# Redesigning a minibinder against phosphocarrier protein HPr

The target is phosphocarrier protein HPr from a Clostridiales bacterium.

Target sequence: MIKRKVTLGGTVPFTAQRAQQLVALANTFSANILLQDRRGSFNGKSLLGVLSLGKLTGLEVTLIAEGMDEEAAVDALTASLESENEPSLT

Starting binder sequence: SIYEEFREIFEEAYDKDQAEAVKVIIEFIEENGLVDDEELKELLEIAEEFLEVVEEAEGDEKWREIIKKDLKEFFEKVEKVLEKKEKKKKQ

Structure prediction before any mutation:
């Protein structure tokens, strides 16, 4: 299990399009993904969980990953959460 | 009773027409919530954004199961929040 404090970056609250991209990324990992702050715990593989970030949470959240690929998941999701876009290949 | 009516309408829709199910949740908040309540305003904003995502994902099998689970959890969350606030008004 890895825990990392992340500051949500870019456009927050997330747009529907960014939320879809984040959830798609999270679902490529087998690890369980949670995002927590003092107001609650949100599932990182859930569209509602990701859409709640910055609305039902503050801008600082704890990213928690647990699974075989937990290190890769935390690294990838941290980058995506802290930046409004990954350079598009399109 | 009104909550049960909304639950029945929601359960009819949530596996058949996911966009309609989100609209039921929006109506549930709007008809039973307080306009000035900040928690309900936040839930309504999330519901409107969720509707946009659901409409964009229509027909995509990958998203269908994710959205189905989210719909049930969201309706239950909204129901609990509305029940909590109704009980506070009686006190």
């Amino acid at each position: 299990m890895i825990k990392r404090k992340v500051t949500l970056g870019g456009t927050v609250p997330f747009t529907a399009q960014r939320a879809q991209q984040l959830v798609a990324l999270a679902n490529t990992f087998s690890a369980n993904i949670l995002l927590q702050d003092r107001r609650g715990s949100f599932n990182g593989k859930s569209l509602l969980g990701v859409l709640s970030l910055g609305k039902l949470t503050g801008l600082e959240v704890t990213l928690i990953a647990e699974g075989m690929d937990e290190e890769a998941a935390v690294d990838a999701l941290t980058a995506s959460l802290e930046s409004e876009n990954e350079p598009s290949l399109t | 009773s009104i909550y049960e009516e909304f639950r029945e309408i929601f359960e009819e829709a949530y596996d058949k027409d996911q966009a309609e199910a989100v609209k039921v949740i929006i109506e549930f908040i709007e008809e039973n919530g307080l306009v000035d309540d900040e928690e309900l305003k936040e839930l309504l904003e999330i519901a409107e954004e969720f509707l946009e995502v659901v409409e964009e994902a229509e027909g995509d099998e990958k998203w269908r199961e994710i959205i189905k689970k989210d719909l049930k959890e969201f309706f239950e969350k909204v129901e609990k929040v509305l029940e909590k606030k109704e009980k506070k008004k009686k006190q």

Nothing here is measured in a lab: all structures and outcomes are computed predictions.

## Mutant 1

Problem: Is the binder with I66M and K77M predicted to bind better or worse than the starting design?

Solution: Better; predicted binding improves, and this mutant becomes the current lead. In binder helix 4, M66 keeps target V23 but loses target L47. K77 only grazed target L56, whereas M77 rests against target L48. Flexible, nonpolar methionine plausibly suits this leucine-rich surface, though neither replacement can take the credit alone.

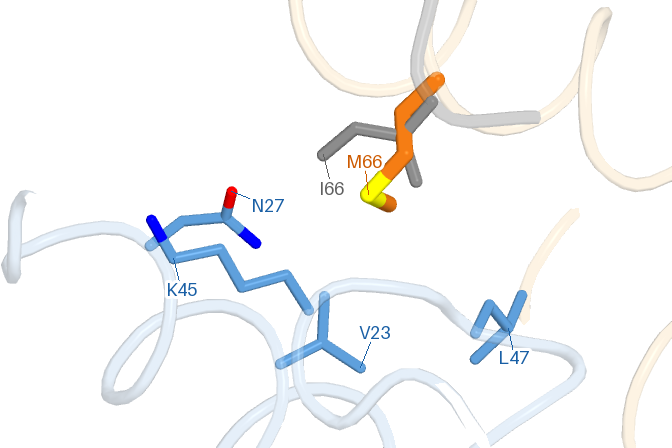
I66M near target V23, N27, K45 and L47, with the old side chain gray, the new one orange and target residues blue. Here and below, any dashes link polar atoms that lie close in one sampled model; only those that persist from model to model count as bonds in the text.

## Mutant 2

Problem: Determine whether predicted binding rises after E45R, F50D and V53L.

Solution: No, it falls sharply, and the binder cannot be reliably placed. In the current lead's helix 3, E45 pairs with target K55, F50 covers target L47, L48 and L51, and V53 meets target A16, Q20 and L47. Charge repulsion, a buried carboxylate or crowding could each contribute.

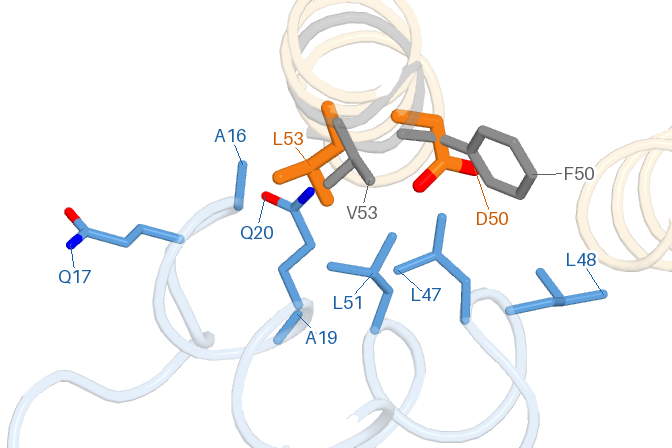
V53L and F50D, overlaid on the earlier pose, near target A16, Q20, L47, L48 and L51.

## Mutant 3

Problem: Is the mutant with I29L, E49K and A57L expected to bind more tightly than the current lead?

Solution: Yes, more tightly in the prediction, and all three replacements carry forward. In helix 3, the longer L57 settles against target Q20, which alanine hardly reached. Position 49 trades target L51 and a hydrogen bond to the target A16 backbone for contact with target P13. Either change could help; position 29, in helix 2, stays off the interface.

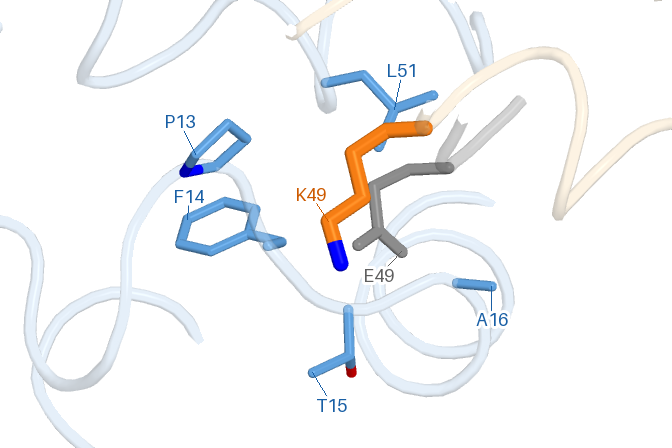
E49K near target P13, A16 and L51.

## Mutant 4

Problem: Judge the F50R mutant: does predicted binding drop?

Solution: Yes, it drops steeply, leaving no dependable model of the complex. Binder F50, in helix 3, lay against target L51. Both charges tried here accompany large losses, suggesting that this greasy patch needs a nonpolar partner.

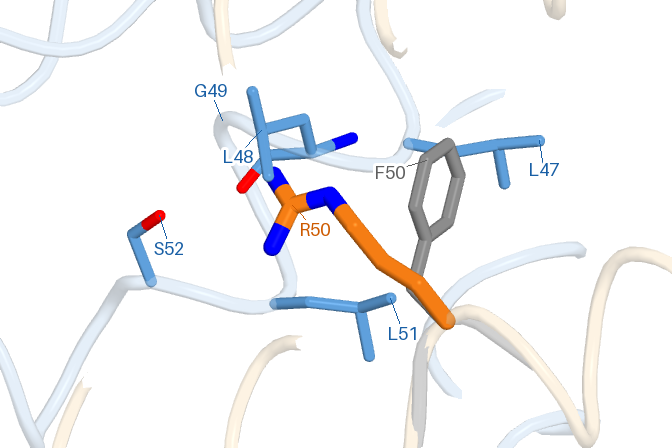
F50R, overlaid on the earlier pose, near target L47, L48, L51 and S52.

## Mutant 5

Problem: I'm deciding whether to order the mutant with E45D and E56K. Is it predicted to bind better or worse than the current lead?

Solution: Worse; predicted binding drops. In helix 3, the shorter D45 retains the salt bridge to target K55, while K56 lacks the hydrogen bond E56 made to target Q20. Binder W63 also loses target L47. This mutant alone cannot show which replacement is responsible.

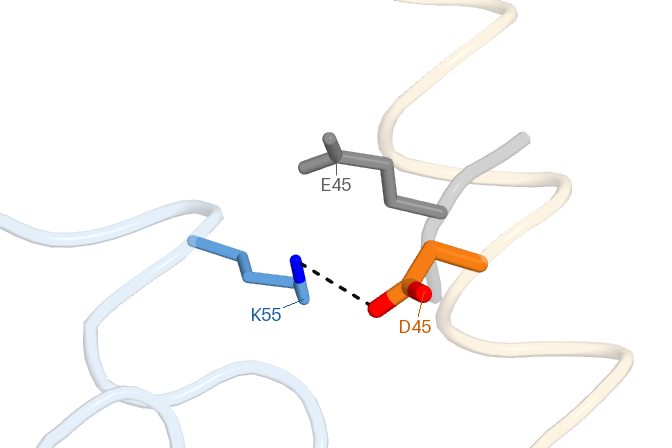
E45D beside target K55.

## Mutant 6

Problem: Determine whether predicted binding rises after E56K alone.

Solution: Yes, it rises, and E56K joins the current lead. Here lysine hydrogen-bonds to target Q20, as glutamate did, so the contacts do not explain the gain. The result does implicate E45D in the previous loss.

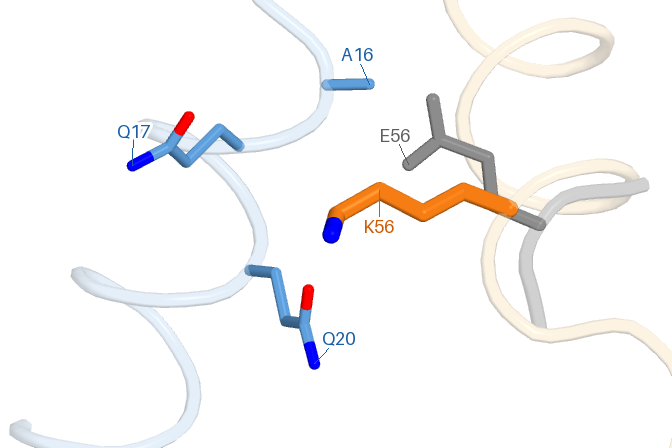
E56K near target A16, Q17 and Q20.

## Mutant 7

Problem: Is the mutant with K16R and V53I modelled to bind more tightly than the current lead?

Solution: No, far less tightly. Binder position 16 sits in a loop with no stable target contact. In helix 3, I53 keeps valine's partners, target A16 and L47, and adds target L51. Its extra carbon may crowd a snug site, but the contacts reveal no clear defect.

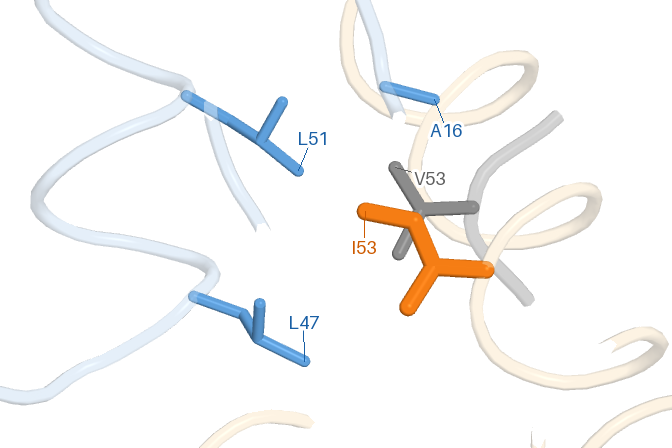
V53I near target A16, L47 and L51.

## Mutant 8

Problem: Judge the mutant with E48R, V53I and K69R: does computed binding drop?

Solution: Yes, it drops heavily. Binder positions 48 (helix 3) and 69 (helix 4) have no lasting target contact before or after. I53 again reaches target L51, while binder K49 leaves target P13 and K56 loses its bond to target Q20. Isoleucine may be shifting helix 3.

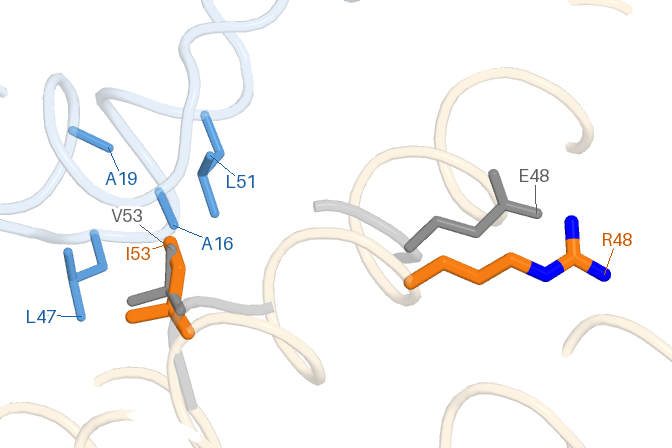
V53I and E48R, with target A16, A19, L47 and L51.

## Mutant 9

Problem: Should I expect better or worse binding than the current lead's from K41G with E45D?

Solution: Much worse; predicted binding plunges. D45 loses the salt bridge to target K55, consistent with glutamate's reach mattering. Binder position 41 does not engage the target, but glycine could destabilize helix 3, so the blame may be shared.

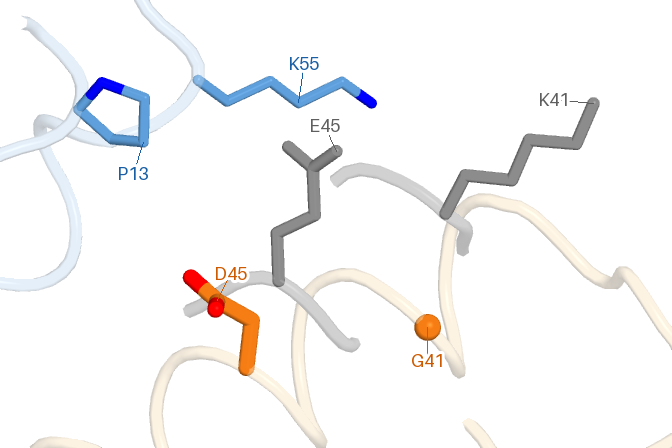
E45D and K41G, with target P13 and K55.

## Mutant 10

Problem: Determine whether modelled binding rises after E45A, L57W and E73N.

Solution: No, it falls a long way. A45 cannot form the salt bridge to target K55. W57 meets target Q20 as leucine did, but neighbouring K56 loses its hydrogen bond there. In helix 4, N73 only brushes target L48, which E73 leaned on. Lost charge pairing and added bulk are both plausible causes.

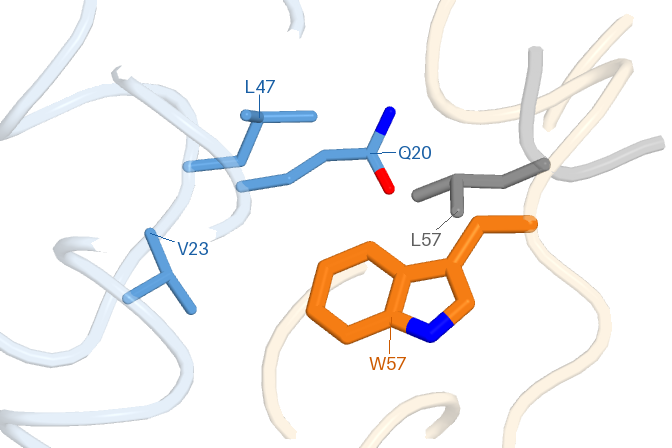
L57W near target Q20, V23 and L47.

## Mutant 11

Problem: Is the mutant with K56W, E73L and F74H predicted to bind more tightly than the current lead?

Solution: No, much less tightly. W56 exchanges the hydrogen bond to target Q20 for packing against target A16 and Q17. In helix 4, positions 73 and 74 still touch target L48, although polar histidine may suit that leucine less than phenylalanine does. The effects cannot be separated.

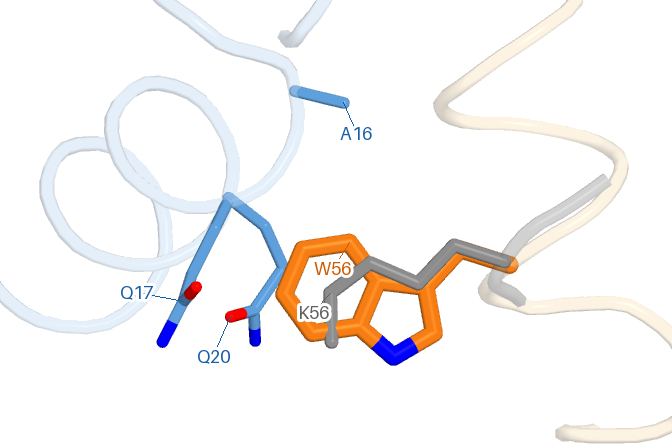
K56W near target A16, Q17 and Q20.

## Mutant 12

Problem: Judge the mutant with V53I and E83K: does predicted binding drop?

Solution: Yes, it drops sharply. Binder position 83, in helix 4, lies outside the interface. I53 once more adds target L51, while binder L43 and I46 both let go of target L56. The recurring loss casts suspicion on V53I without isolating it.

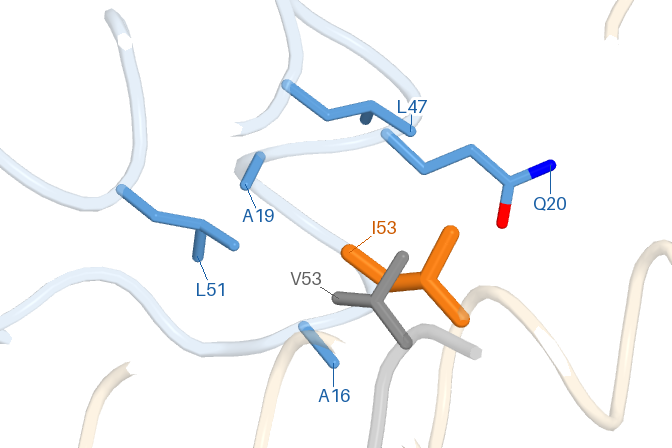
V53I near target A16, Q20, L47 and L51.

## Mutant 13

Problem: I'm considering ordering K87A. Is it expected to bind better or worse than the current lead?

Solution: Far worse; predicted binding drops steeply. Neither lysine nor alanine, near the end of helix 4, holds a target contact, so the contacts offer no explanation. Remote replacements in other mutants therefore cannot be assumed harmless.

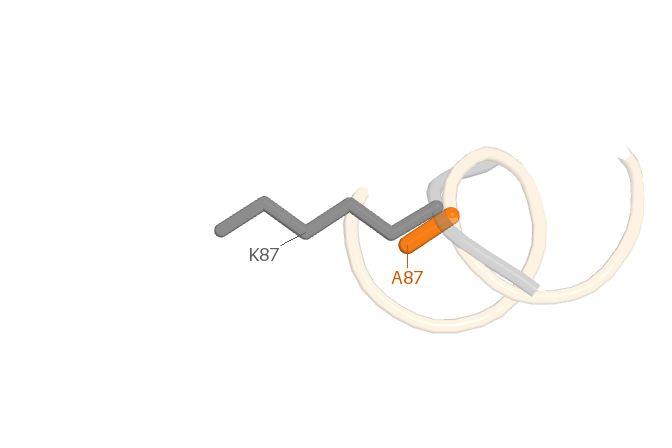
K87A, with the old binder overlaid on the new pose and no target residue close enough to draw.

## Mutant 14

Problem: Determine whether computed binding rises after L43V, V53I and F74L.

Solution: No, it falls greatly. In helix 3, the shorter V43 no longer reaches target L56, and I53 again adds target L51. L74 keeps phenylalanine's contact with target L48, while binder K56 loses its bond to target Q20. Thinner packing at 43 may compound crowding at 53.

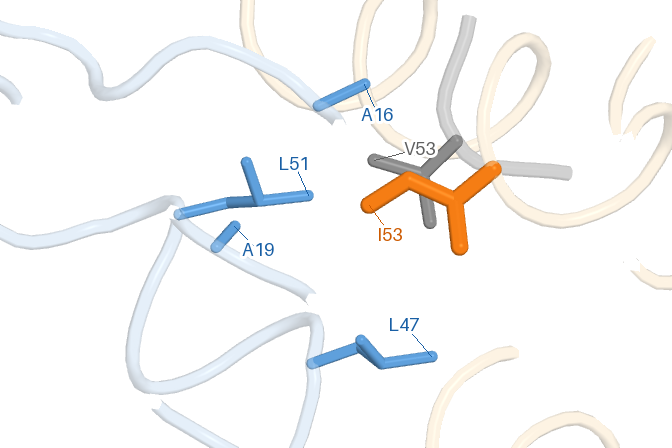
V53I near target A16, A19, L47 and L51.

## Mutant 15

Problem: Is the mutant with K49I, K56L and M66W expected to bind more tightly than the current lead?

Solution: No, far less tightly. I49 keeps target P13 and adds target L51, but leucine at binder position 56 cannot hydrogen-bond to target Q20. W66 meets target N27 in place of methionine's partners, target V23, S46 and L47, perhaps because its ring does not fit there.

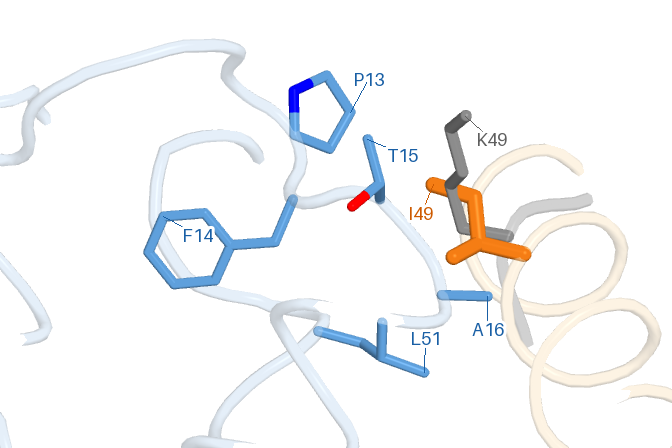
K49I near target P13, A16 and L51.

## Mutant 16

Problem: Judge the mutant with E42D, E45S and I46M: does modelled binding drop?

Solution: Yes, it drops severely. In helix 3, D42 preserves the salt bridge to target R39, but S45 offers target K55 only a hydrogen bond. M46 swaps target K55 for target L48 and keeps its other partners. A weaker hold on that lysine may be the cost.

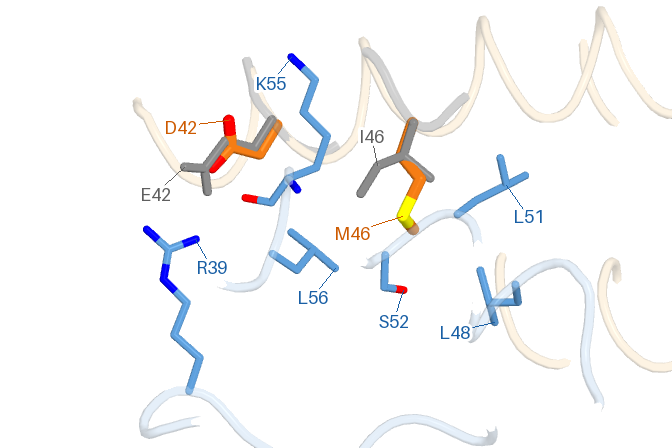
I46M and E42D near target R39, L48, L51, S52, K55 and L56.

## Mutant 17

Problem: Is E73N alone predicted to bind better or worse than the current lead?

Solution: Neither; predicted binding is about the same, and the current lead stays. N73, in helix 4, largely withdraws from target L48, while binder D70 gains a hydrogen bond to target S46. Glutamate's packing here seems dispensable, which points to E45A or L57W for the loss in mutant 10.

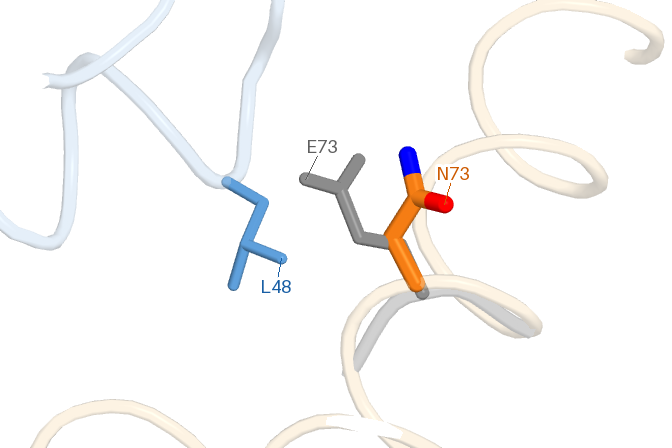
E73N beside target L48.

## What the target wants

The best design is mutant 6, carrying I29L, E49K, E56K, A57L, I66M and K77M. It is predicted to bind far better than the start, with a confidently modelled interface.

Final sequence: SIYEEFREIFEEAYDKDQAEAVKVIIEFLEENGLVDDEELKELLEIAEKFLEVVEKLEGDEKWREMIKKDLKEFFEMVEKVLEKKEKKKKQ

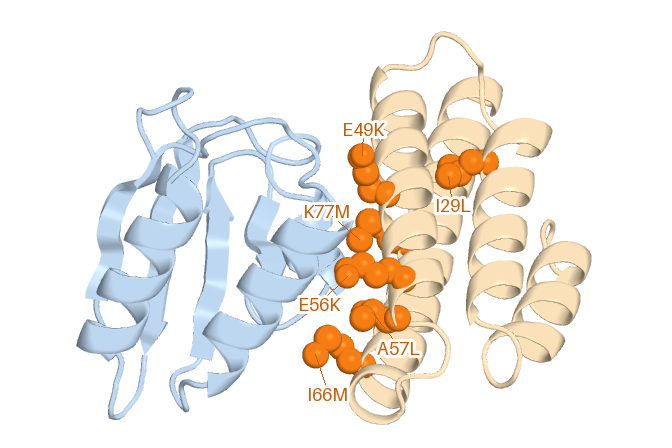
The final complex, with the target pale blue, the binder pale orange and side chains that differ from the start as orange spheres.

The predictions favor a nonpolar face on binder helices 3 and 4, where L43, I46, F50, V53, W63, M66, F74 and M77 cover target L47, L48, L51 and L56. Polar contacts complete it: binder E42 and E45 pair with target R39 and K55, and binder D70 hydrogen-bonds to the backbone of target L47 and L48.

They also favor lysine at binder position 56, facing target Q20, the only gain traced to a single replacement. K49, L57 and the methionines arrive in groups, so their individual value is uncertain.

The predictions argue against charge at binder position 50 and, less conclusively, against shortening E45, enlarging V53 or making position 56 hydrophobic. They also favor keeping K87, for reasons the interface does not reveal.